Mutating a nanobody against an allophanate hydrolase-related protein

The target was an allophanate hydrolase-related protein from Actinomycetes, possibly a single domain of it.

Target sequence: MGVFTQRGSSPVPPFASVTDATFLGPVRTAPRYRFWSFRDEFPGLEAVDADGWSVPGELYAVSYVVLRDRLLPLEPPELELSVIELADGSGSLSMRVRANVLAGAVEIRHPDGWLGHLAARNGS

Starting nanobody: EVQLVESGGGLVQPGGSLRLSCAASGFTFSTYAMAWFRQAPGKEREFVAESISVGIIFYGASVVGRFTMSRDDSKNTVYLQMNSLRAEDTAVYYCAAIKSGQLLLFDVYWGQGTLVTVSS

Computed backbone of the complex, before any changes:
Amino acid sequence: MGVFTQRGSSPVPPFASVTDATFLGPVRTAPRYRFWSFRDEFPGLEAVDADGWSVPGELYAVSYVVLRDRLLPLEPPELELSVIELADGSGSLSMRVRANVLAGAVEIRHPDGWLGHLAARNGS
Amino acid sequence: EVQLVESGGGLVQPGGSLRLSCAASGFTFSTYAMAWFRQAPGKEREFVAESISVGIIFYGASVVGRFTMSRDDSKNTVYLQMNSLRAEDTAVYYCAAIKSGQLLLFDVYWGQGTLVTVSS
């Protein structure tokens, strides 16, 4: 299964030795998304009809077992698993924001996405 | 402030056992995955074990069957029971707290480590 995700601030993923997750490369979403930070702990995608952009991220291949047993149990309540559109028109699994969660969120507009947003916050 | 303090390391003979502990503070413990990593001199940091929750635990291939991880959410503490120790288990053992979102987005907080030496 292809999953669209973000690189974290730490360099070592916890399941490099016990999972079958395979890095497929950097990618971007179709230009139909807005991107939101929740307390600067994690981001989420919002599908929109207008005024969206191509959010940068990373594509991985994972098995259903890894998704079910290792990834989804850690997901925050503000996010839900969904199919998103990538810039090449293909689909990927990712986490989109749920309804009515954005009141406490801050929109990410940094062209480098999540890590760029975090770096600009700390560096300025 | 996230803090992780490992303890229980020391010198042990081959075939022996040690129990490591990691006391955590500064975050909501039950919402984090907890993990053990180790690093031998001149080598990259190696995954040892991960607890997603009390009942969901994964092990590295080199330690499966010999090491047992557990967590006690009421005490904000994780443990690593290391049995049948071998010379190649000699390393600094690190506790990690892992915050996740967006499936594979991981933020990892590290302790300072505790040294385990397996030697005659």

The site took in the target's strand around Thr5 and the loop after it, helical turns bearing Phe15 and Arg70, a loop holding Leu74 and Glu75, and strand residues such as Tyr60 and Met95. All structures and binding outcomes here came from computation, and none was measured. Numbering runs sequentially along each chain, without an antibody scheme. Every mutation was in the binder, and each candidate was built on and compared with the best design so far.

1. The first candidate changed phenylalanine 58 to valine in CDR2 and leucine 104 to tryptophan in CDR3. Phe58 had rested on target Arg70, and Leu104 on target Thr5, Phe15, Tyr60 and Leu71. According to the prediction, the binder became worse at holding the target. Val58 only grazed Arg70, while Trp104 traded Leu71 for target Val18 and lost a backbone hydrogen bond to Thr5. Either loss could have mattered.

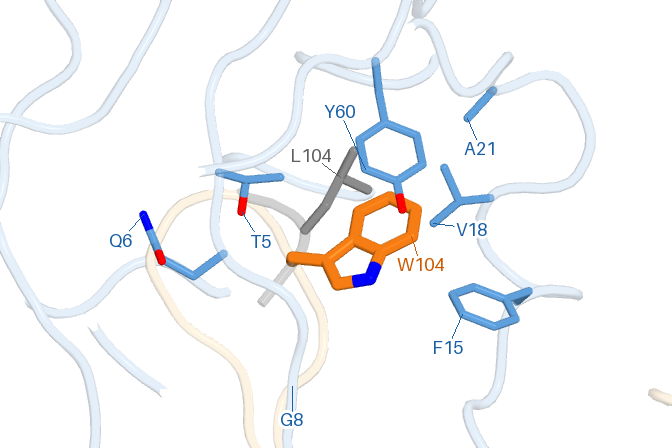
Leucine 104 to tryptophan near target Thr5, Phe15 and Tyr60, with the old side chain gray, the new one orange and target residues blue. Dashes in these pictures mark polar contacts in a single prediction; the text counts only contacts that most of the models share.

2. Next came isoleucine 52 to phenylalanine in CDR2 and phenylalanine 106 to glutamine in CDR3. Ile52 had touched target Leu74, and Phe106 target Pro14 and Phe15. The short version: likely worse binding. The binder could not be placed reliably, though polar glutamine may have suited that greasy patch poorly.

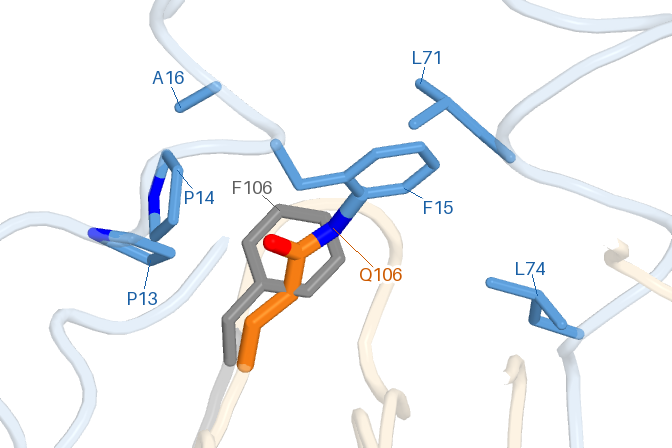
Phenylalanine 106 to glutamine near target Pro14 and Phe15.

3. This candidate changed leucine 103 to proline and leucine 105 to tyrosine, both in CDR3. Leu103 had nestled among target Val3, Leu71, Ser94 and Met95, with a backbone bond to Glu75. Leu105 had met target Gln6, Gly8, Pro43 and Trp114. With both in the sequence, predicted affinity was far lower. No dependable pose emerged; proline, lacking a backbone NH, may have disrupted the loop's hydrogen bonding.

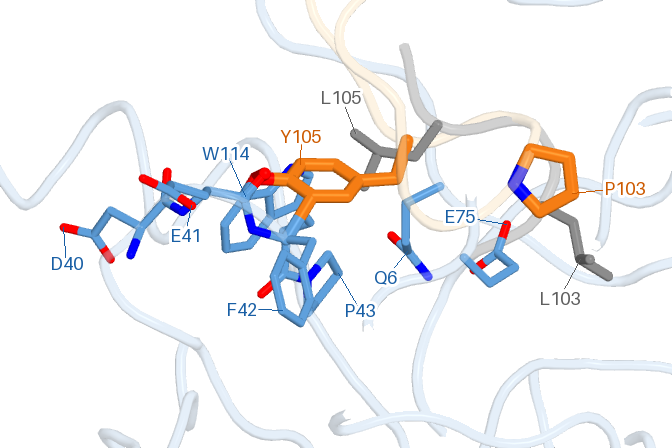
Leucine 103 to proline and leucine 105 to tyrosine near target Pro43, Glu75 and Trp114.

4. Glutamate 50 to arginine in CDR2 was paired with glycine 101 to isoleucine in CDR3. Glu50 had grazed target Pro14 and Arg70, and Gly101 target Phe42, Glu75 and Pro76. Their effect on the target: probable impairment. The pose was uncertain, but a positive charge beside Arg70 could have been repelled.

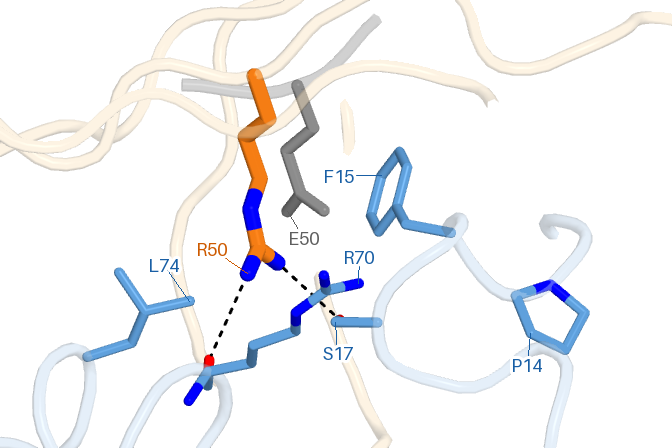
Glutamate 50 to arginine near target Phe15 and Arg70.

5. Leucine 103 to alanine and leucine 105 to threonine altered the residues lying against target Met95 and Trp114, respectively. Modelled with the target, this variant seemed a much weaker binder and had no trustworthy pose. The shorter side chains probably left hydrophobic space unfilled.

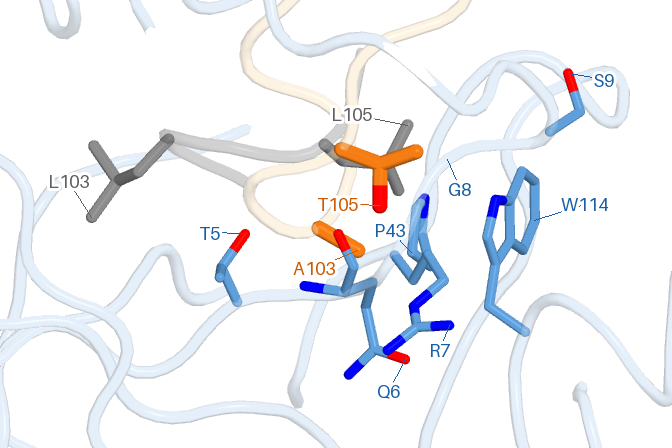
Leucine 103 to alanine and leucine 105 to threonine, laid onto the earlier pose near target Thr5, Pro43 and Trp114.

6. Further along CDR3 came aspartate 107 to serine and valine 108 to threonine. Asp107 had hydrogen-bonded to target Ser9, and Val108's backbone to target Ser10. The prediction made the binder far worse at holding the target. Its placement was unclear; serine may have been too short to keep aspartate's bonds.

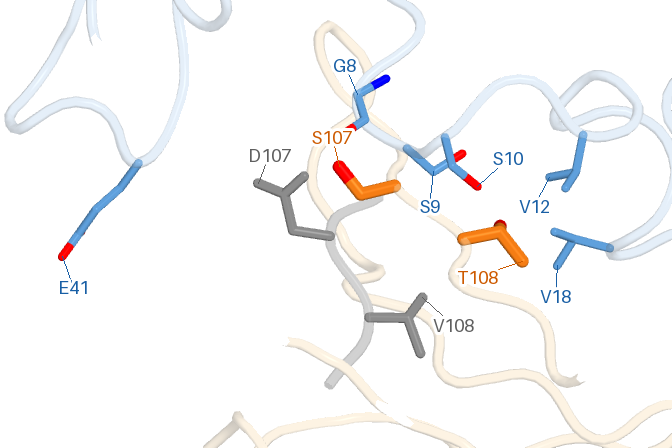
Aspartate 107 to serine and valine 108 to threonine near target Ser9 and Ser10.

7. Leucine 103 to proline returned, now with phenylalanine 106 to tryptophan. The old residues had touched target Val3 and Met95, and target Pro14 and Phe15, respectively. In short: likely much worse binding, without a reliable pose. Proline again came under suspicion, although tryptophan's bulk could have contributed.

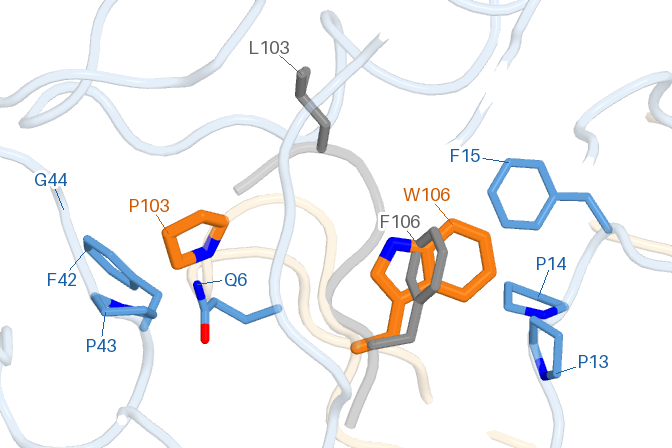
Leucine 103 to proline and phenylalanine 106 to tryptophan, laid onto the earlier pose near target Pro14, Phe15 and Pro43.

8. Isoleucine 56 to tyrosine changed a CDR2 residue with no lasting contact, while leucine 103 to tyrosine changed the one beside target Leu71 and Met95. Once these were in, expected affinity was far lower. No pose was convincing, and the space around binder position 103 may have been too tight for a ring.

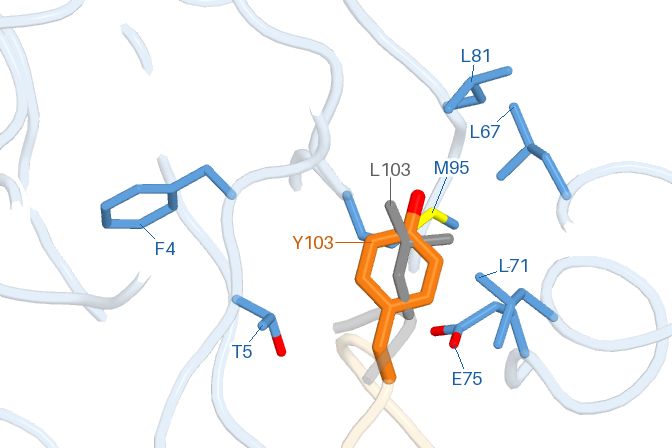
Leucine 103 to tyrosine near target Leu71, Leu81 and Met95.

9. Glycine 101 to arginine, near target Phe42, accompanied glutamine 102 to arginine. Gln102 had hydrogen-bonded to target Thr5, Pro43, Glu75, Ser94 and Met95. The pair on the target: probable impairment. The pose was unresolved, but Arg102 may have been too long for such enclosed surroundings.

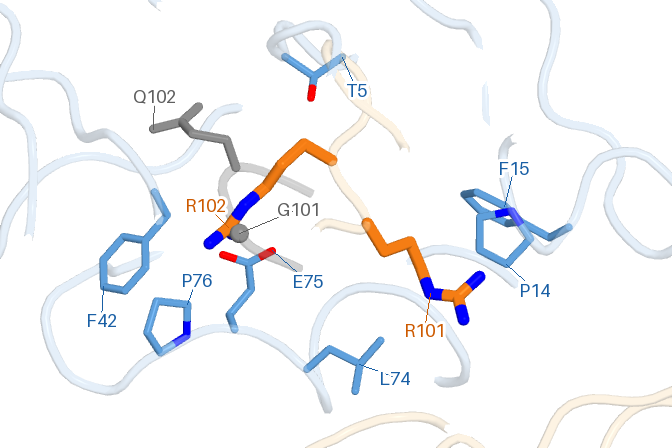
Glycine 101 to arginine and glutamine 102 to arginine, laid onto the earlier pose near target Thr5, Phe42 and Glu75.

10. Isoleucine 56 to leucine, at a position without steady contact, joined leucine 104 to proline, beside target Thr5 and Tyr60. The modelled variant appeared to be a weaker binder. Leu56 merely brushed target Asp69 and Pro73. Pro104 made a backbone bond with target Gln6 but lost leucine's packing, and binder Leu103 took over the bond to Thr5, suggesting that the loop had slipped.

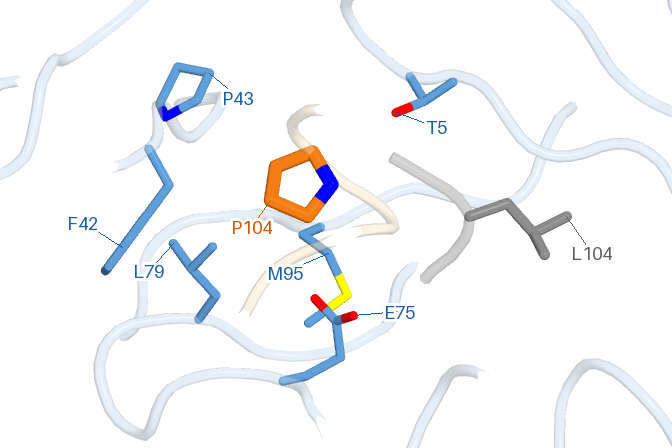
Leucine 104 to proline near target Thr5, Pro43 and Met95, with the old binder laid onto the new pose.

11. Threonine 31 to arginine changed a CDR1 residue with no regular contact, and phenylalanine 58 to leucine changed one lying on target Arg70. According to the prediction, the binder became better at holding the target, and this became the best design so far. Arg31 skimmed target Leu74, Leu58 settled on target Ser17, and binder Ile52 reached Arg70. A small reseating may have helped, but neither mutation could be credited alone.

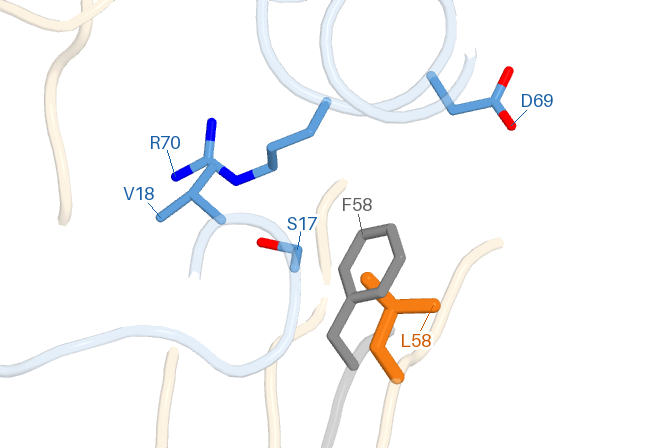
Phenylalanine 58 to leucine near target Ser17, Val18 and Arg70.

12. Glycine 101 to arginine was combined with phenylalanine 106 to threonine. Gly101 had grazed target Phe42 and Pro76, while Phe106 had covered target Phe15 and Leu71. The short version: likely no change, so neither was kept. Arg101 lay against Phe42 and Pro76 and bonded to the backbone of target Glu41, while Thr106 retained only Phe15. Gain and loss may have cancelled.

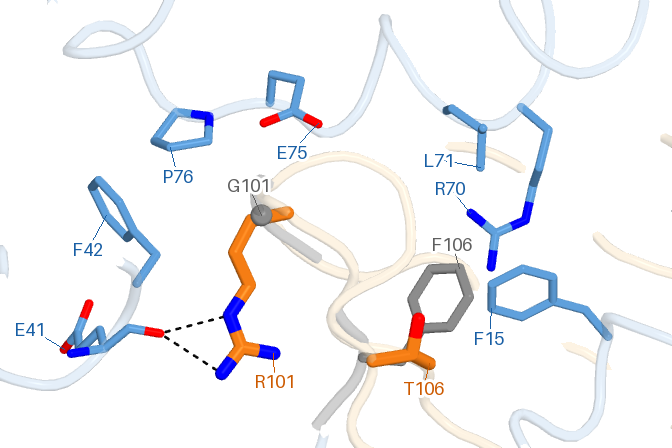
Glycine 101 to arginine and phenylalanine 106 to threonine near target Phe15, Glu41 and Phe42.

13. Glutamate 50 to aspartate came with leucine 58 to phenylalanine. By now Glu50 formed a salt bridge with target Arg70, and both old residues touched target Ser17. With these mutations, predicted affinity was essentially unchanged, and they were dropped. Asp50 kept the salt bridge and Phe58 returned to Arg70, suggesting that either acid could serve.

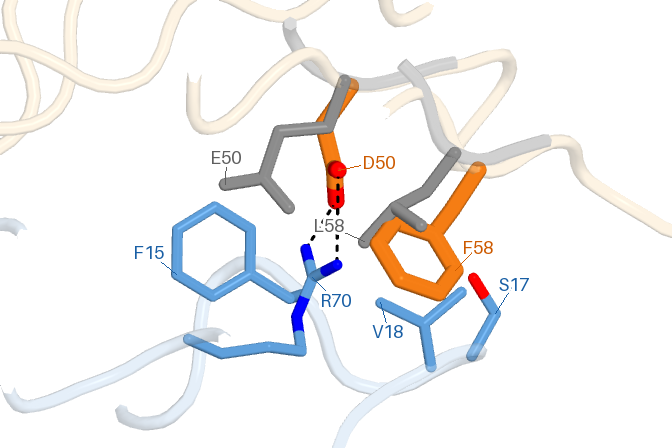
Glutamate 50 to aspartate and leucine 58 to phenylalanine near target Ser17 and Arg70.

14. Leucine 103 to phenylalanine and leucine 104 to tryptophan replaced residues touching target Val3 and Met95, and target Tyr60 and Leu71, respectively. Their effect on the target: probable severe impairment. No credible pose remained, perhaps because two neighbouring aromatics overfilled the site.

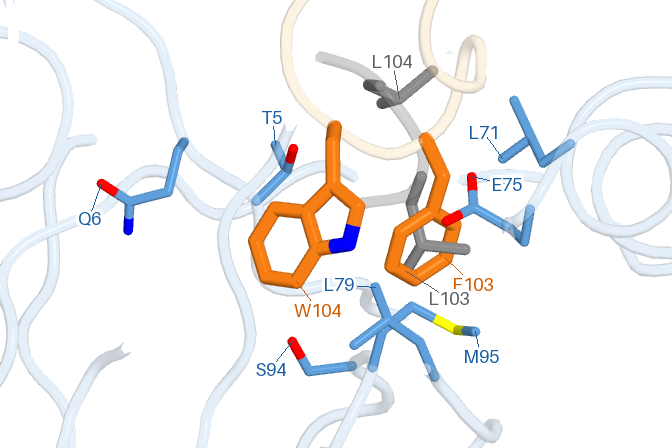
Leucine 103 to phenylalanine and leucine 104 to tryptophan near target Thr5, Leu71 and Met95.

15. The next mutations were isoleucine 52 to tyrosine and leucine 104 to valine. Ile52 had touched target Arg70 and Leu74, and Leu104 target Thr5, Tyr60 and Leu71. In the modelled complex, the variant seemed a far weaker binder. Tyr52 exchanged Arg70 for target Pro73, and binder Glu50 lost its bond to target Ser17, yet Val104 kept all of leucine's partners. The contacts did not explain so large a drop.

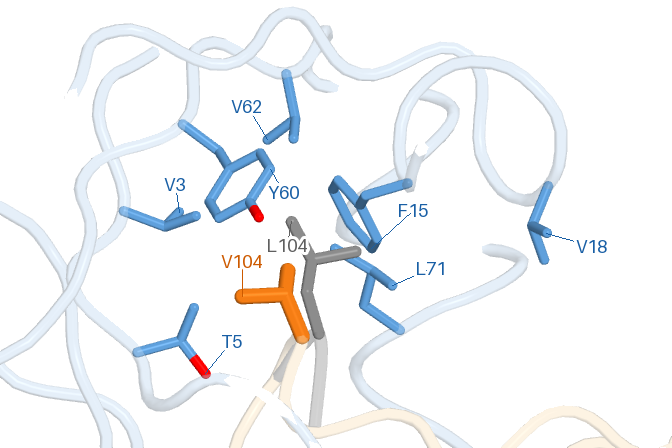
Leucine 104 to valine near target Thr5, Tyr60 and Leu71.

16. Glutamate 50 to lysine changed the salt-bridge partner of target Arg70, and leucine 105 to phenylalanine changed the residue against target Pro43 and Trp114. The prediction left the binder much worse at holding the target, with no secure pose. Charge repulsion, crowding by the ring, or both were plausible causes.

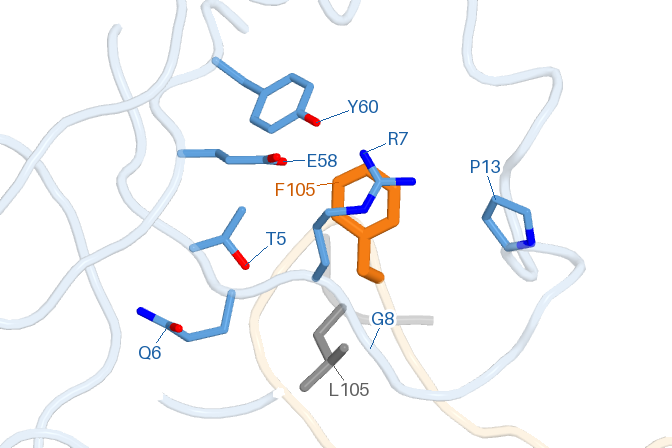
Leucine 105 to phenylalanine near target Thr5, Gln6 and Gly8.

17. Isoleucine 56 to asparagine was paired with serine 100 to lysine in CDR3. Ile56 had no steady partner, and Ser100 had only brushed target Arg70 and Leu74. In short: likely better binding, making this the best design so far. Asn56 hydrogen-bonded to Arg70 and the backbone of target Asp69, while Lys100 reached the backbone of Arg70. Both plausibly helped by supplying polar partners at the end of that helix.

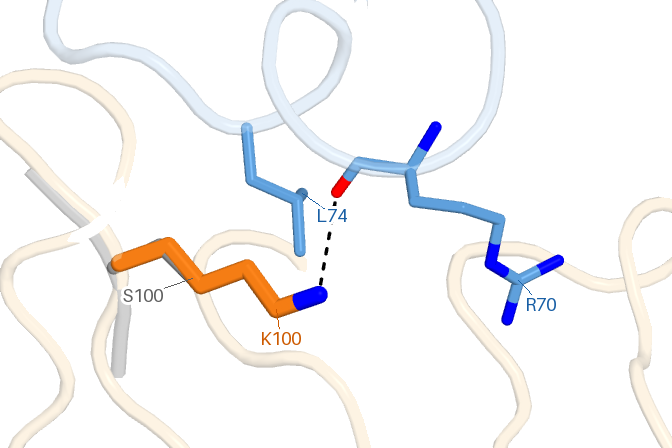
Serine 100 to lysine near target Arg70 and Leu74.

18. Glutamine 102 to alanine came with aspartate 107 to asparagine. Gln102 had bonded to target Thr5, Pro43, Glu75, Ser94 and Met95, and Asp107 to target Ser9. Once both were in the sequence, predicted affinity was higher, and they were kept. Ala102 retained only the backbone bonds to Thr5 and Glu75, so glutamine's side chain appeared dispensable. Asn107 still held Ser9 and added a bond to the backbone of target Glu41, perhaps because its amide could donate hydrogen bonds as well as accept them.

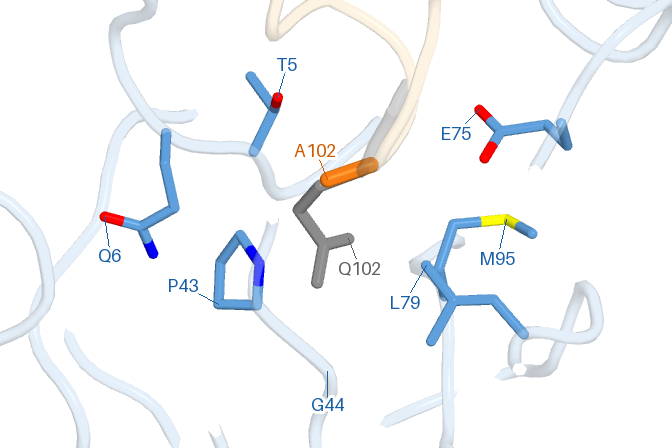
Glutamine 102 to alanine near target Thr5, Pro43, Glu75 and Met95.

Candidate 18 was the best overall, carrying Arg31, Asn56, Leu58, Lys100, Ala102 and Asn107. It was predicted to bind far better than the start, with a confidently modelled interface.

Final nanobody: EVQLVESGGGLVQPGGSLRLSCAASGFTFSRYAMAWFRQAPGKEREFVAESISVGNILYGASVVGRFTMSRDDSKNTVYLQMNSLRAEDTAVYYCAAIKKGALLLFNVYWGQGTLVTVSS

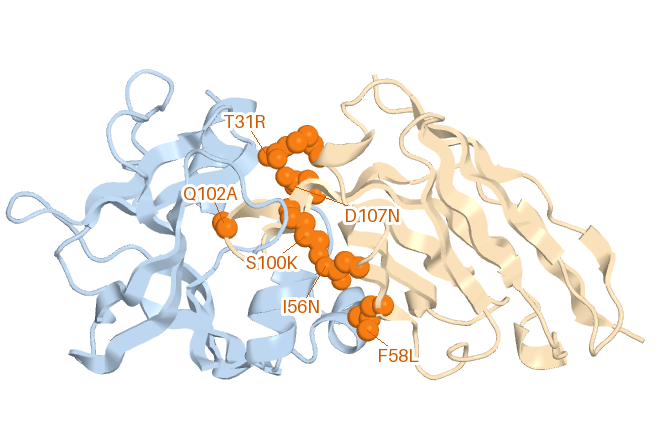
The whole final complex, with the target pale blue, the binder pale orange and the side chains that differ from the start as orange spheres.

The predictions favored a CDR3 held by backbone bonds to target Thr5 and Glu75, with leucines at binder positions 103, 104 and 105 against target Met95, Tyr60 and Trp114, respectively. Binder Phe106 covered target Phe15 and Leu71, while a small residue at 102 and asparagine at 107 suited the flanks. Around target Arg70, the models favored an acid at binder position 50, isoleucine at 52, leucine at 58, and hydrogen-bonding side chains such as Asn56 and Lys100.

The predictions argued against replacing any of the three CDR3 leucines, whether with larger residues, smaller ones or proline. They also disfavored candidates with a positive charge at binder position 50, an aromatic at 52, arginine at 102 or serine at 107. Because mutations came in pairs, each single-position preference remained an inference.